Designing a nanobody against a KEOPS complex subunit

The target is a KEOPS complex subunit from Thermoprotei: MKAKVTLMLKFRSAKEALTVSSALKPDNLFVKENMRIIQYVKGDLLIVDVEVYGVNDAVGTLKNTVDEILAHIKSIEKVFEKLETV

The starting nanobody, numbered sequentially like the target: EVQLVESGGGLVRAGGSLRLSCAASLRTGVVILGPLGWFRQDPGKEREFVAAIDMLDGDTSYPDSVKGRFTISKDNARNAVYLQMNNLKPEDTAVYYCAVFLSEDYSSGDAGYWGQGTQVTVSS

This is the structural model for those sequences.
Amino acid sequence: MKAKVTLMLKFRSAKEALTVSSALKPDNLFVKENMRIIQYVKGDLLIVDVEVYGVNDAVGTLKNTVDEILAHIKSIEKVFEKLETV
Amino acid sequence: EVQLVESGGGLVRAGGSLRLSCAASLRTGVVILGPLGWFRQDPGKEREFVAAIDMLDGDTSYPDSVKGRFTISKDNARNAVYLQMNNLKPEDTAVYYCAVFLSEDYSSGDAGYWGQGTQVTVSS
């Protein structure tokens, strides 16, 4: 079974997109057996492509990973929001 | 968590048109670029694939039962997809669900996220 999704996240600038991309580090947080995550920045967009291969509920595994990625990005944005107001 | 909110359903006479909308409620600035689309279901029947659009490249897919009558479109800025349904028939009466497709097979119930549905009723 193979499942995949692509997320596109728009930021206010290319600098912000690159900064969030660097903070996200998917190899450290989201790497699991039978999973591939590719992320890149295009202008003010962060693109995250997630594929899950193989056995046992690939769709459920992918869904959990997407939820984790979105939660992590929200945490990173909270840090940047505080820095901007100072 | 991903939430999909459908709107635009209602009662329409045969031959009429409706436009359904689906907005993903992730957070501001997040768009899903995988295939988004629509299923429909009558009580006591299996869900039927209706339309899908790839949010990145705009490629569309339709089954023969609706091809030429239904058109799916997207608005990445609003994180939304739309289903224009023309020449509606009583057989199109169903609950229409918005879905995010997490696999390459649109025909199965392997969508990762579903909306709550909007009723479309076509009277003669």
């Amino acid at each position: 079974m193979k499942a995949k999704v692509t997320l596109m996240l728009k930021f206010r600038s290319a600098k912000e997109a690159l900064t969030v991309s660097s903070a996200l580090k998917p190899d450290n947080l989201f790497v699991k057996e039978n999973m591939r995550i590719i992320q890149y920045v295009k202008g003010d967009l962060l693109i995250v492509d997630v594929e899950v291969y193989g056995v046992n509920d690939a769709v459920g595994t992918l869904k959990n990973t997407v939820d984790e990625i979105l939660a992590h990005i929200k945490s990173i944005e909270k840090v940047f929001e505080k820095l901007e107001t100072v | 968590e991903v939430q999909l909110v459908e709107s635009g359903g209602g009662l329409v006479r045969a031959g009429g048109s409706l436009r359904l909308s689906c907005a993903a409620s992730l957070r501001t600035g997040v768009v899903i670029l995988g295939p988004l689309g629509w299923f429909r279901q009558d009580p006591g029947k299996e869900r039927e694939f209706v339309a899908a659009i790839d949010m990145l490249d705009g490629d569309t897919s339709y089954p023969d039962s609706v091809k030429g009558r239904f058109t799916i479109s997207k608005d990445n800025a609003r994180n939304a997809v739309y289903l224009q349904m023309n020449n509606l028939k009583p057989e199109d009466t169903a609950v229409y669900y918005c879905a995010v497709f997490l696999s390459e097979d649109y025909s199965s119930g392997d969508a990762g996220y579903w909306g709550q549905g909007t009723q479309v009723t076509v009277s003669s």

All structures here are modeled, and every effect on binding is a prediction, not a measurement.

1. Would you say that mutating the binder's Tyr113 to Gln is a gain or a loss for binding? Seemingly a loss, by the prediction. In CDR3, Tyr113 rests against the target's helical Lys63 and hydrogen bonds to its backbone and to Asp67. With Gln, the model cannot place the binder reliably. Gln can hydrogen bond too, but probably lacks the ring's reach and flat packing surface. The starting design remains the reference, the best so far, on which each round builds.

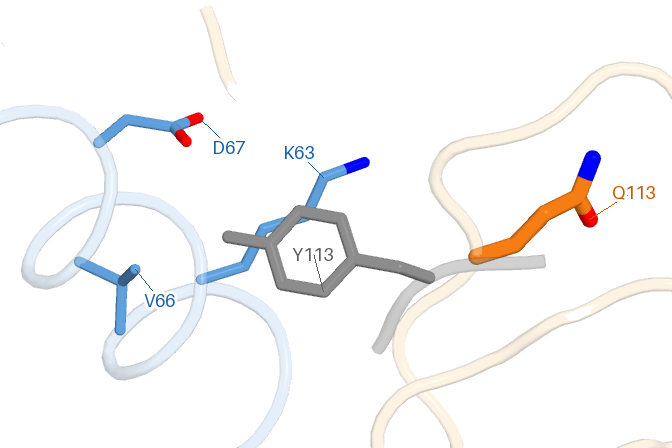
Tyr113 to Gln near target Lys63, Val66 and Asp67, with the old side chain gray, the new one orange and target residues blue. Here and below, any dashes link polar atoms that lie close in one sampled model; a bond that most other predictions lack is treated as absent in the text.

2. Would Leu36 to Met in the binder be a gain or a loss? A predicted gain. Neither side chain at this CDR1 position keeps in touch with the target, so contacts do not explain it. The more flexible Met may sit better within the nanobody itself. Met36 joins the reference.

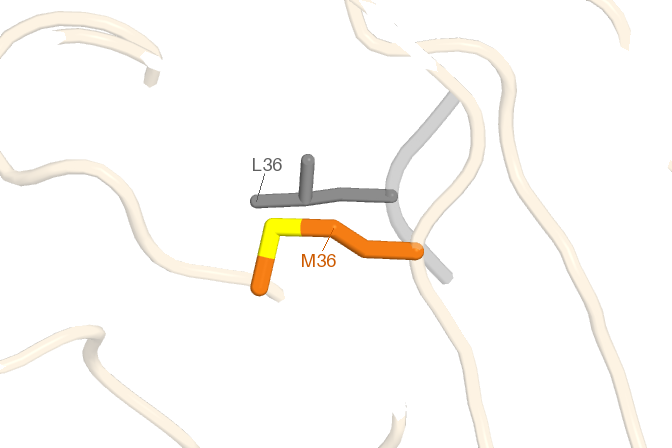
Leu36 to Met, with no target residue near enough to draw.

3. Suppose the binder's Val31 were Gln. Would it bind more poorly? No, it is predicted to bind far better. Both residues pair their CDR1 backbone with the target's strand at Met8 and lean on that residue. The unchanged contacts leave the gain unexplained, though Gln may lie along Met8 while offering water a polar tip. Gln31 is carried forward.

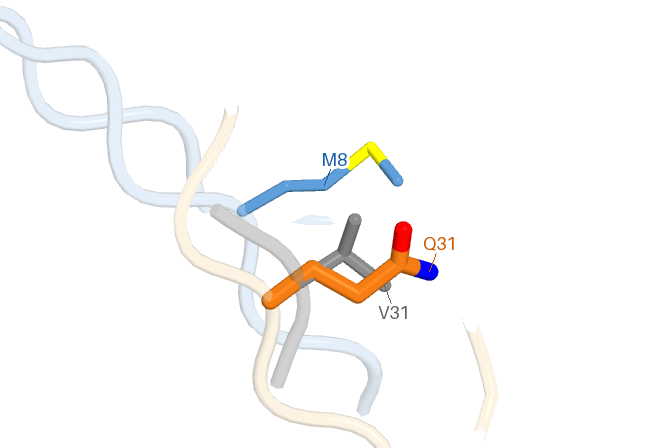
Val31 to Gln beside target Met8.

4. In your view, does the binder's Gly29 to His help or hurt? It appears to hurt badly in the model. His keeps the backbone hydrogen bond from CDR1 to target Lys10, adds packing there and hydrogen bonds to target Glu77. Binder Arg27 also reaches target Lys74, but binder Ile32 loses target Leu7. Extra contacts need not mean a better fit: the loop may depend on backbone angles that come easily only to glycine.

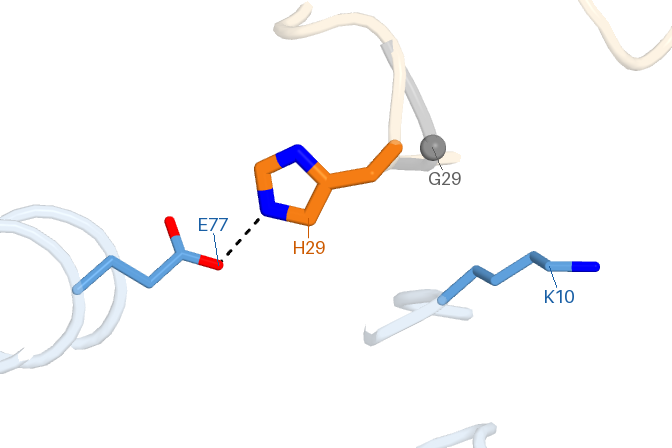
Gly29 to His with target Lys10 and Glu77.

5. Would Leu26 to Arg together with Arg27 to Ala, both in the binder's CDR1, be a gain or a loss? A large predicted loss. Leu26 only grazes target Leu70, while Arg27 forms a salt bridge with target Glu77. Neither replacement holds a contact, and binder Tyr113 loses its bond to the target's Lys63 backbone. The missing salt bridge is a plausible cause, but this round cannot separate the two mutations.

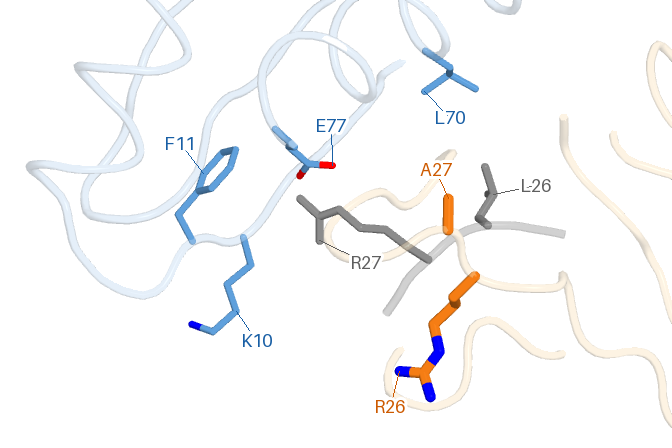
Leu26 to Arg and Arg27 to Ala near target Lys10, Phe11, Leu70 and Glu77.

6. Imagine mutating the binder's Leu102 to Ile. Would binding suffer? Yes, severely, the model suggests. This CDR3 leucine pairs its backbone with target Lys4 and nestles between strand and helix, against Val5, Val59, Leu62 and Lys63. Ile keeps the backbone bond but trades Val5 and Lys63 for Ala3. Elsewhere, binder Gly112 gains a hydrogen bond, while Ile32, Asp110 and Tyr113 each lose a contact. Branching nearer the backbone probably fits this hollow poorly.

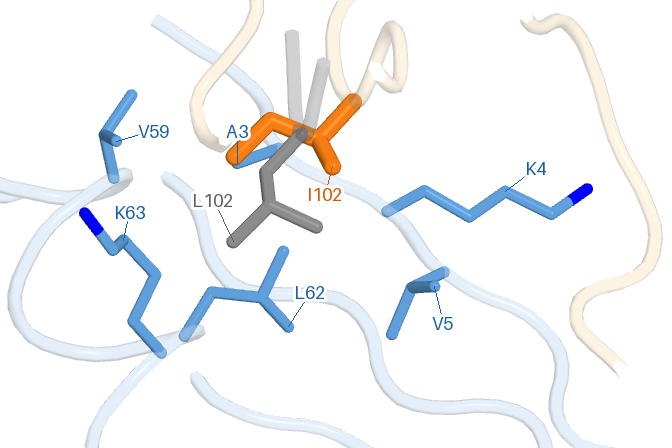
Leu102 to Ile among target Ala3, Lys4, Val5, Val59, Leu62 and Lys63.

7. Can you tell whether the binder's Ile32 to Tyr is a gain or a loss? Seemingly a heavy loss, as computed. In CDR1, Ile32 lies against Leu7 of the target's strand, whereas Tyr meets Val5 instead. The larger ring apparently cannot fill the spot that a compact aliphatic side chain occupies.

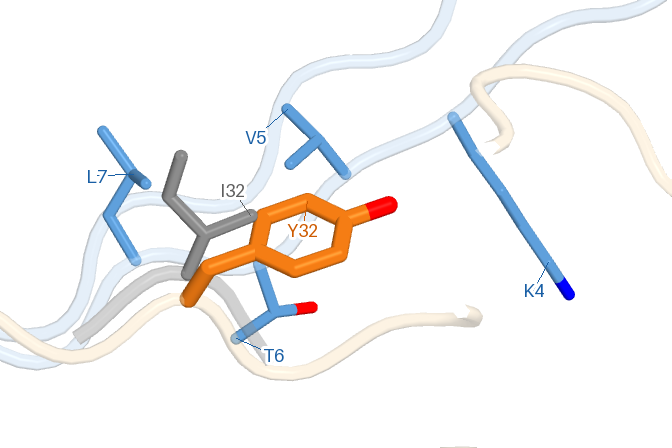
Ile32 to Tyr along target Lys4, Val5, Thr6 and Leu7.

8. Would the binder's Leu33 to Ile strengthen or weaken binding? It is expected to weaken it greatly. Both CDR1 residues form a backbone hydrogen bond with target Thr6 and pack against Thr6 and Met8. The contacts give no explanation, although the precise shape of the side chain may matter.

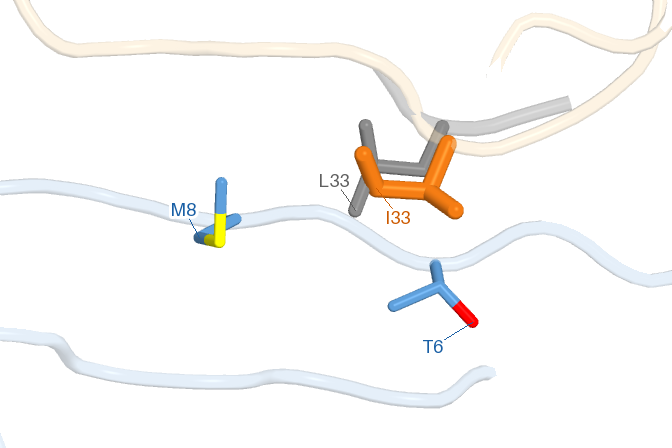
Leu33 to Ile against target Thr6 and Met8.

9. Suppose the binder carried Arg27 to Asn. Would it be a poorer binder? Yes, a poorer one in the prediction. The salt bridge to target Glu77 disappears, and the short, neutral Asn merely brushes Lys74 and Glu77 on the target. Binder Leu26 and Val30 settle onto target Leu70, but binder Ile32 leaves Leu7. As in round 5, the result suggests that a long, positive side chain suits this position.

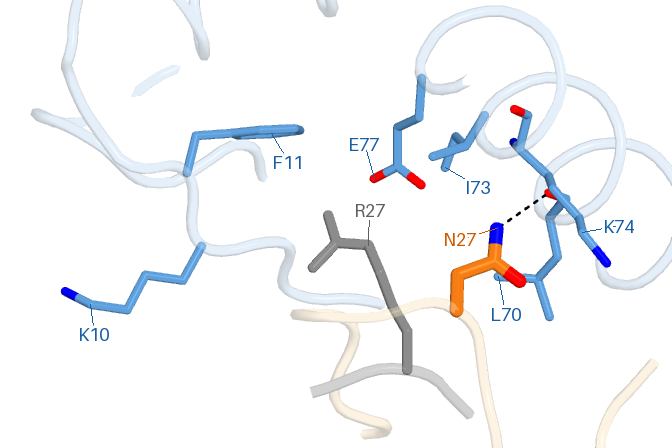
Arg27 to Asn near target Lys10, Phe11, Leu70, Ile73, Lys74 and Glu77.

10. Would you judge the binder's Gly112 to Tyr a gain or a loss? By the model, a major loss. This CDR3 glycine just skims Val59 and Lys63 on the target's helix, and Tyr leaves the binder without a dependable modeled position. Light contact need not mean spare room: the helix may pass too close to admit a ring.

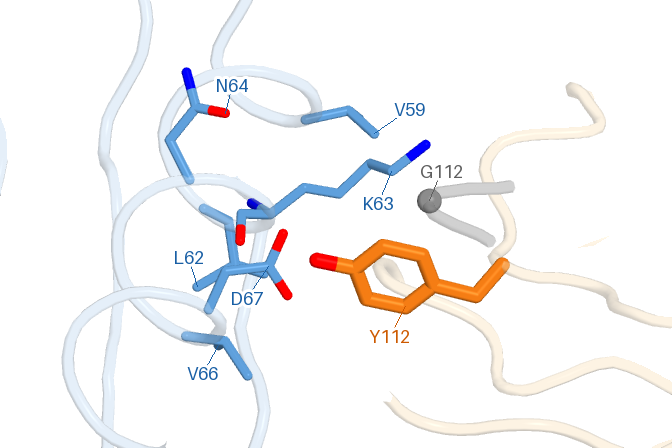
Gly112 to Tyr beside target Val59, Leu62, Lys63, Asn64, Val66 and Asp67.

11. Would the binder gain or lose from Leu102 to Phe combined with Tyr113 to Thr? It is predicted to lose heavily. In the reference, Leu102 fills the hollow by target Val5 and Leu62, and Tyr113 grips target Lys63 and Asp67. The variant yields no trustworthy complex. Phe may be too bulky and Thr too short, but either or both could be responsible.

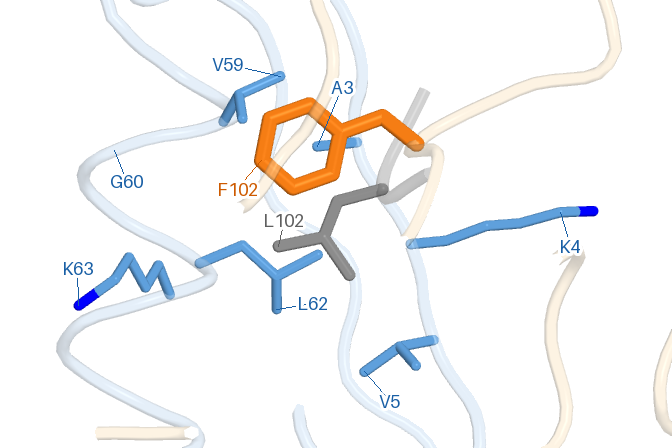
Leu102 to Phe, laid onto the reference pose, with target Ala3, Lys4, Val5, Val59, Gly60, Leu62 and Lys63.

12. Suppose the binder had both Gly29 to Ser and Leu33 to Lys. Would it bind less well? Yes, far less well, as modeled. The backbone bonds to target Lys10 and Thr6 survive, and Lys33 still lies on target Thr6 and Met8, so contacts do not account for the drop. Both positions have already resisted a single mutation, and neither can be singled out here.

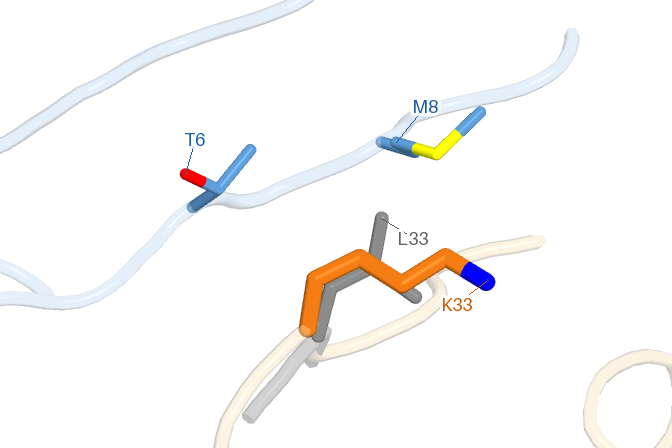
Leu33 to Lys over target Thr6 and Met8.

13. Do you expect the binder's Ala111 to Trp to be a gain or a loss? The prediction points to a loss. In CDR3, Ala111 lightly touches target Val59, while Trp finds no lasting partner. Binder Gly112 gains a backbone bond to target Lys63, but binder Tyr113 loses its hydrogen bonds to Lys63 and Asp67, and Ile32 loses target Leu7. The bulk probably displaces the loop.

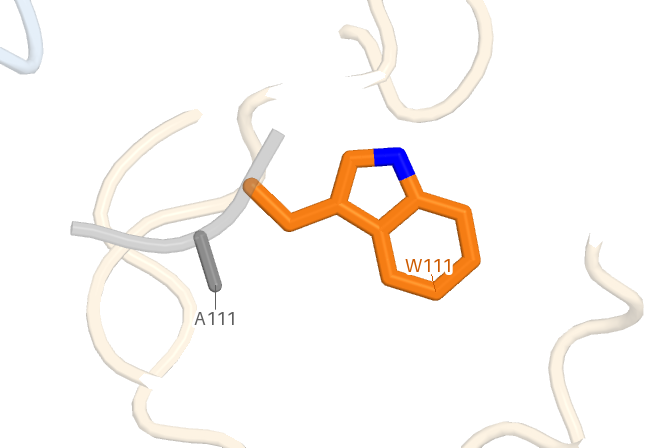
Ala111 to Trp, with no target residue within drawing range.

14. Would Gly112 to Trp in the binder help or hurt? It is predicted to hurt greatly. Where glycine skims target Val59 and Lys63, Trp, like Tyr, leaves the binder's placement uncertain. Both results suggest that a large side chain has no room against this helix.

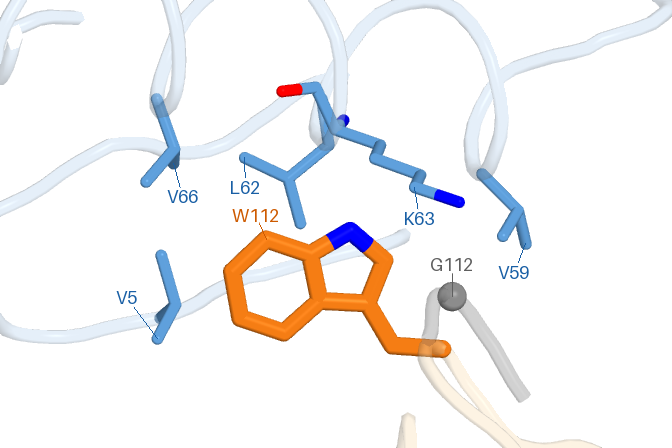
Gly112 to Trp near target Val5, Val59, Leu62, Lys63 and Val66.

15. Say the binder's Ile32 became Arg. Would binding be poorer? Yes, much poorer in the model. Ile32 packs against target Leu7, but with Arg no convincing arrangement emerges. Burying a charge in these oily surroundings is likely costly, and Arg, like Tyr, may simply be too long.

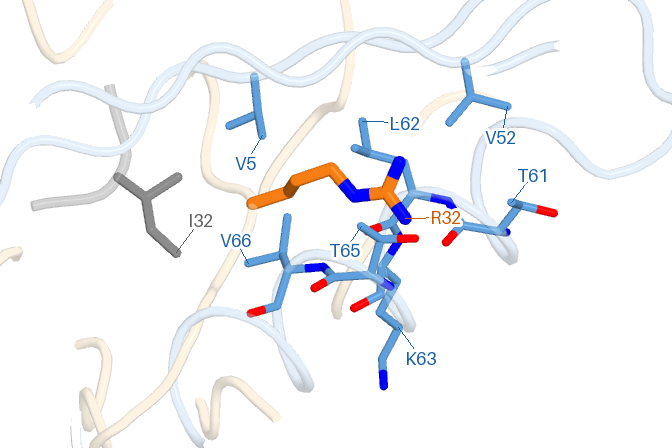
Ile32 to Arg, laid onto the reference pose, with target Val5, Val52, Thr61, Leu62, Lys63, Thr65 and Val66.

16. Would you call the binder's Val30 to Ile plus Tyr106 to Pro a gain or a loss? Seemingly a gain, by the prediction. In CDR1, Val30 touches target Leu9, and Ile also reaches Leu70 on the helix. In CDR3, neither Tyr106 nor Pro makes steady contact, and binder Leu102 loses target Val59. Ile may add hydrophobic packing and Pro may stiffen its loop, but the credit cannot be divided. Both are kept.

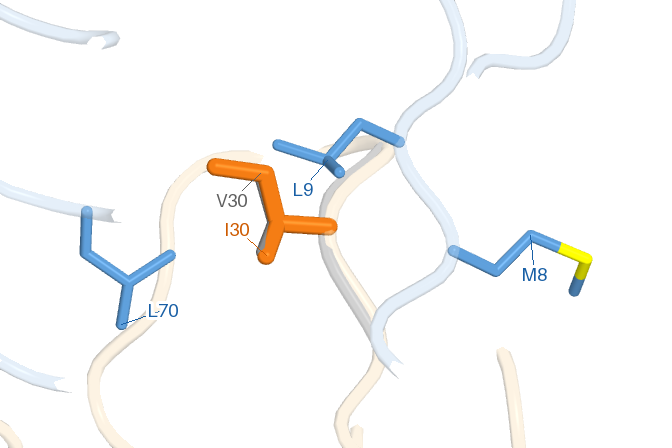
Val30 to Ile with target Met8, Leu9 and Leu70.

The best design carries Val30 to Ile, Val31 to Gln, Leu36 to Met and Tyr106 to Pro. Its interface is confidently modeled, and it is predicted to bind far better than the start: EVQLVESGGGLVRAGGSLRLSCAASLRTGIQILGPMGWFRQDPGKEREFVAAIDMLDGDTSYPDSVKGRFTISKDNARNAVYLQMNNLKPEDTAVYYCAVFLSEDPSSGDAGYWGQGTQVTVSS

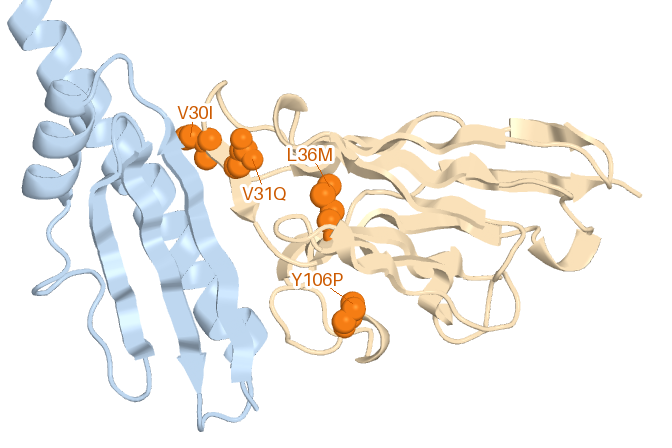
The final complex, with the target pale blue, the binder pale orange and the mutated side chains as orange spheres.

So what does this target want? The predictions favor a binder that pairs backbone to backbone with the target's strand, using binder positions 102, 33, 31 and 29 against Lys4, Thr6, Met8 and Lys10. Along this stretch they prefer Gly29, Gln31 and Leu33. They also favor closely fitted aliphatic side chains: binder Ile32 on target Leu7, Leu102 by target Val5 and Leu62, and possibly Ile30 on target Leu9 and Leu70.

Toward the edges, they favor binder Arg27 opposite target Glu77 and Tyr113 on target Lys63 and Asp67. Binder Glu104 forms a salt bridge with target Lys2, though it is never varied. Away from the interface, Met36 is favored. The predictions argue against bulk at binder positions 111 and 112, large or charged residues at 32, and even the mild-looking swap of Leu for Ile at 33 or 102.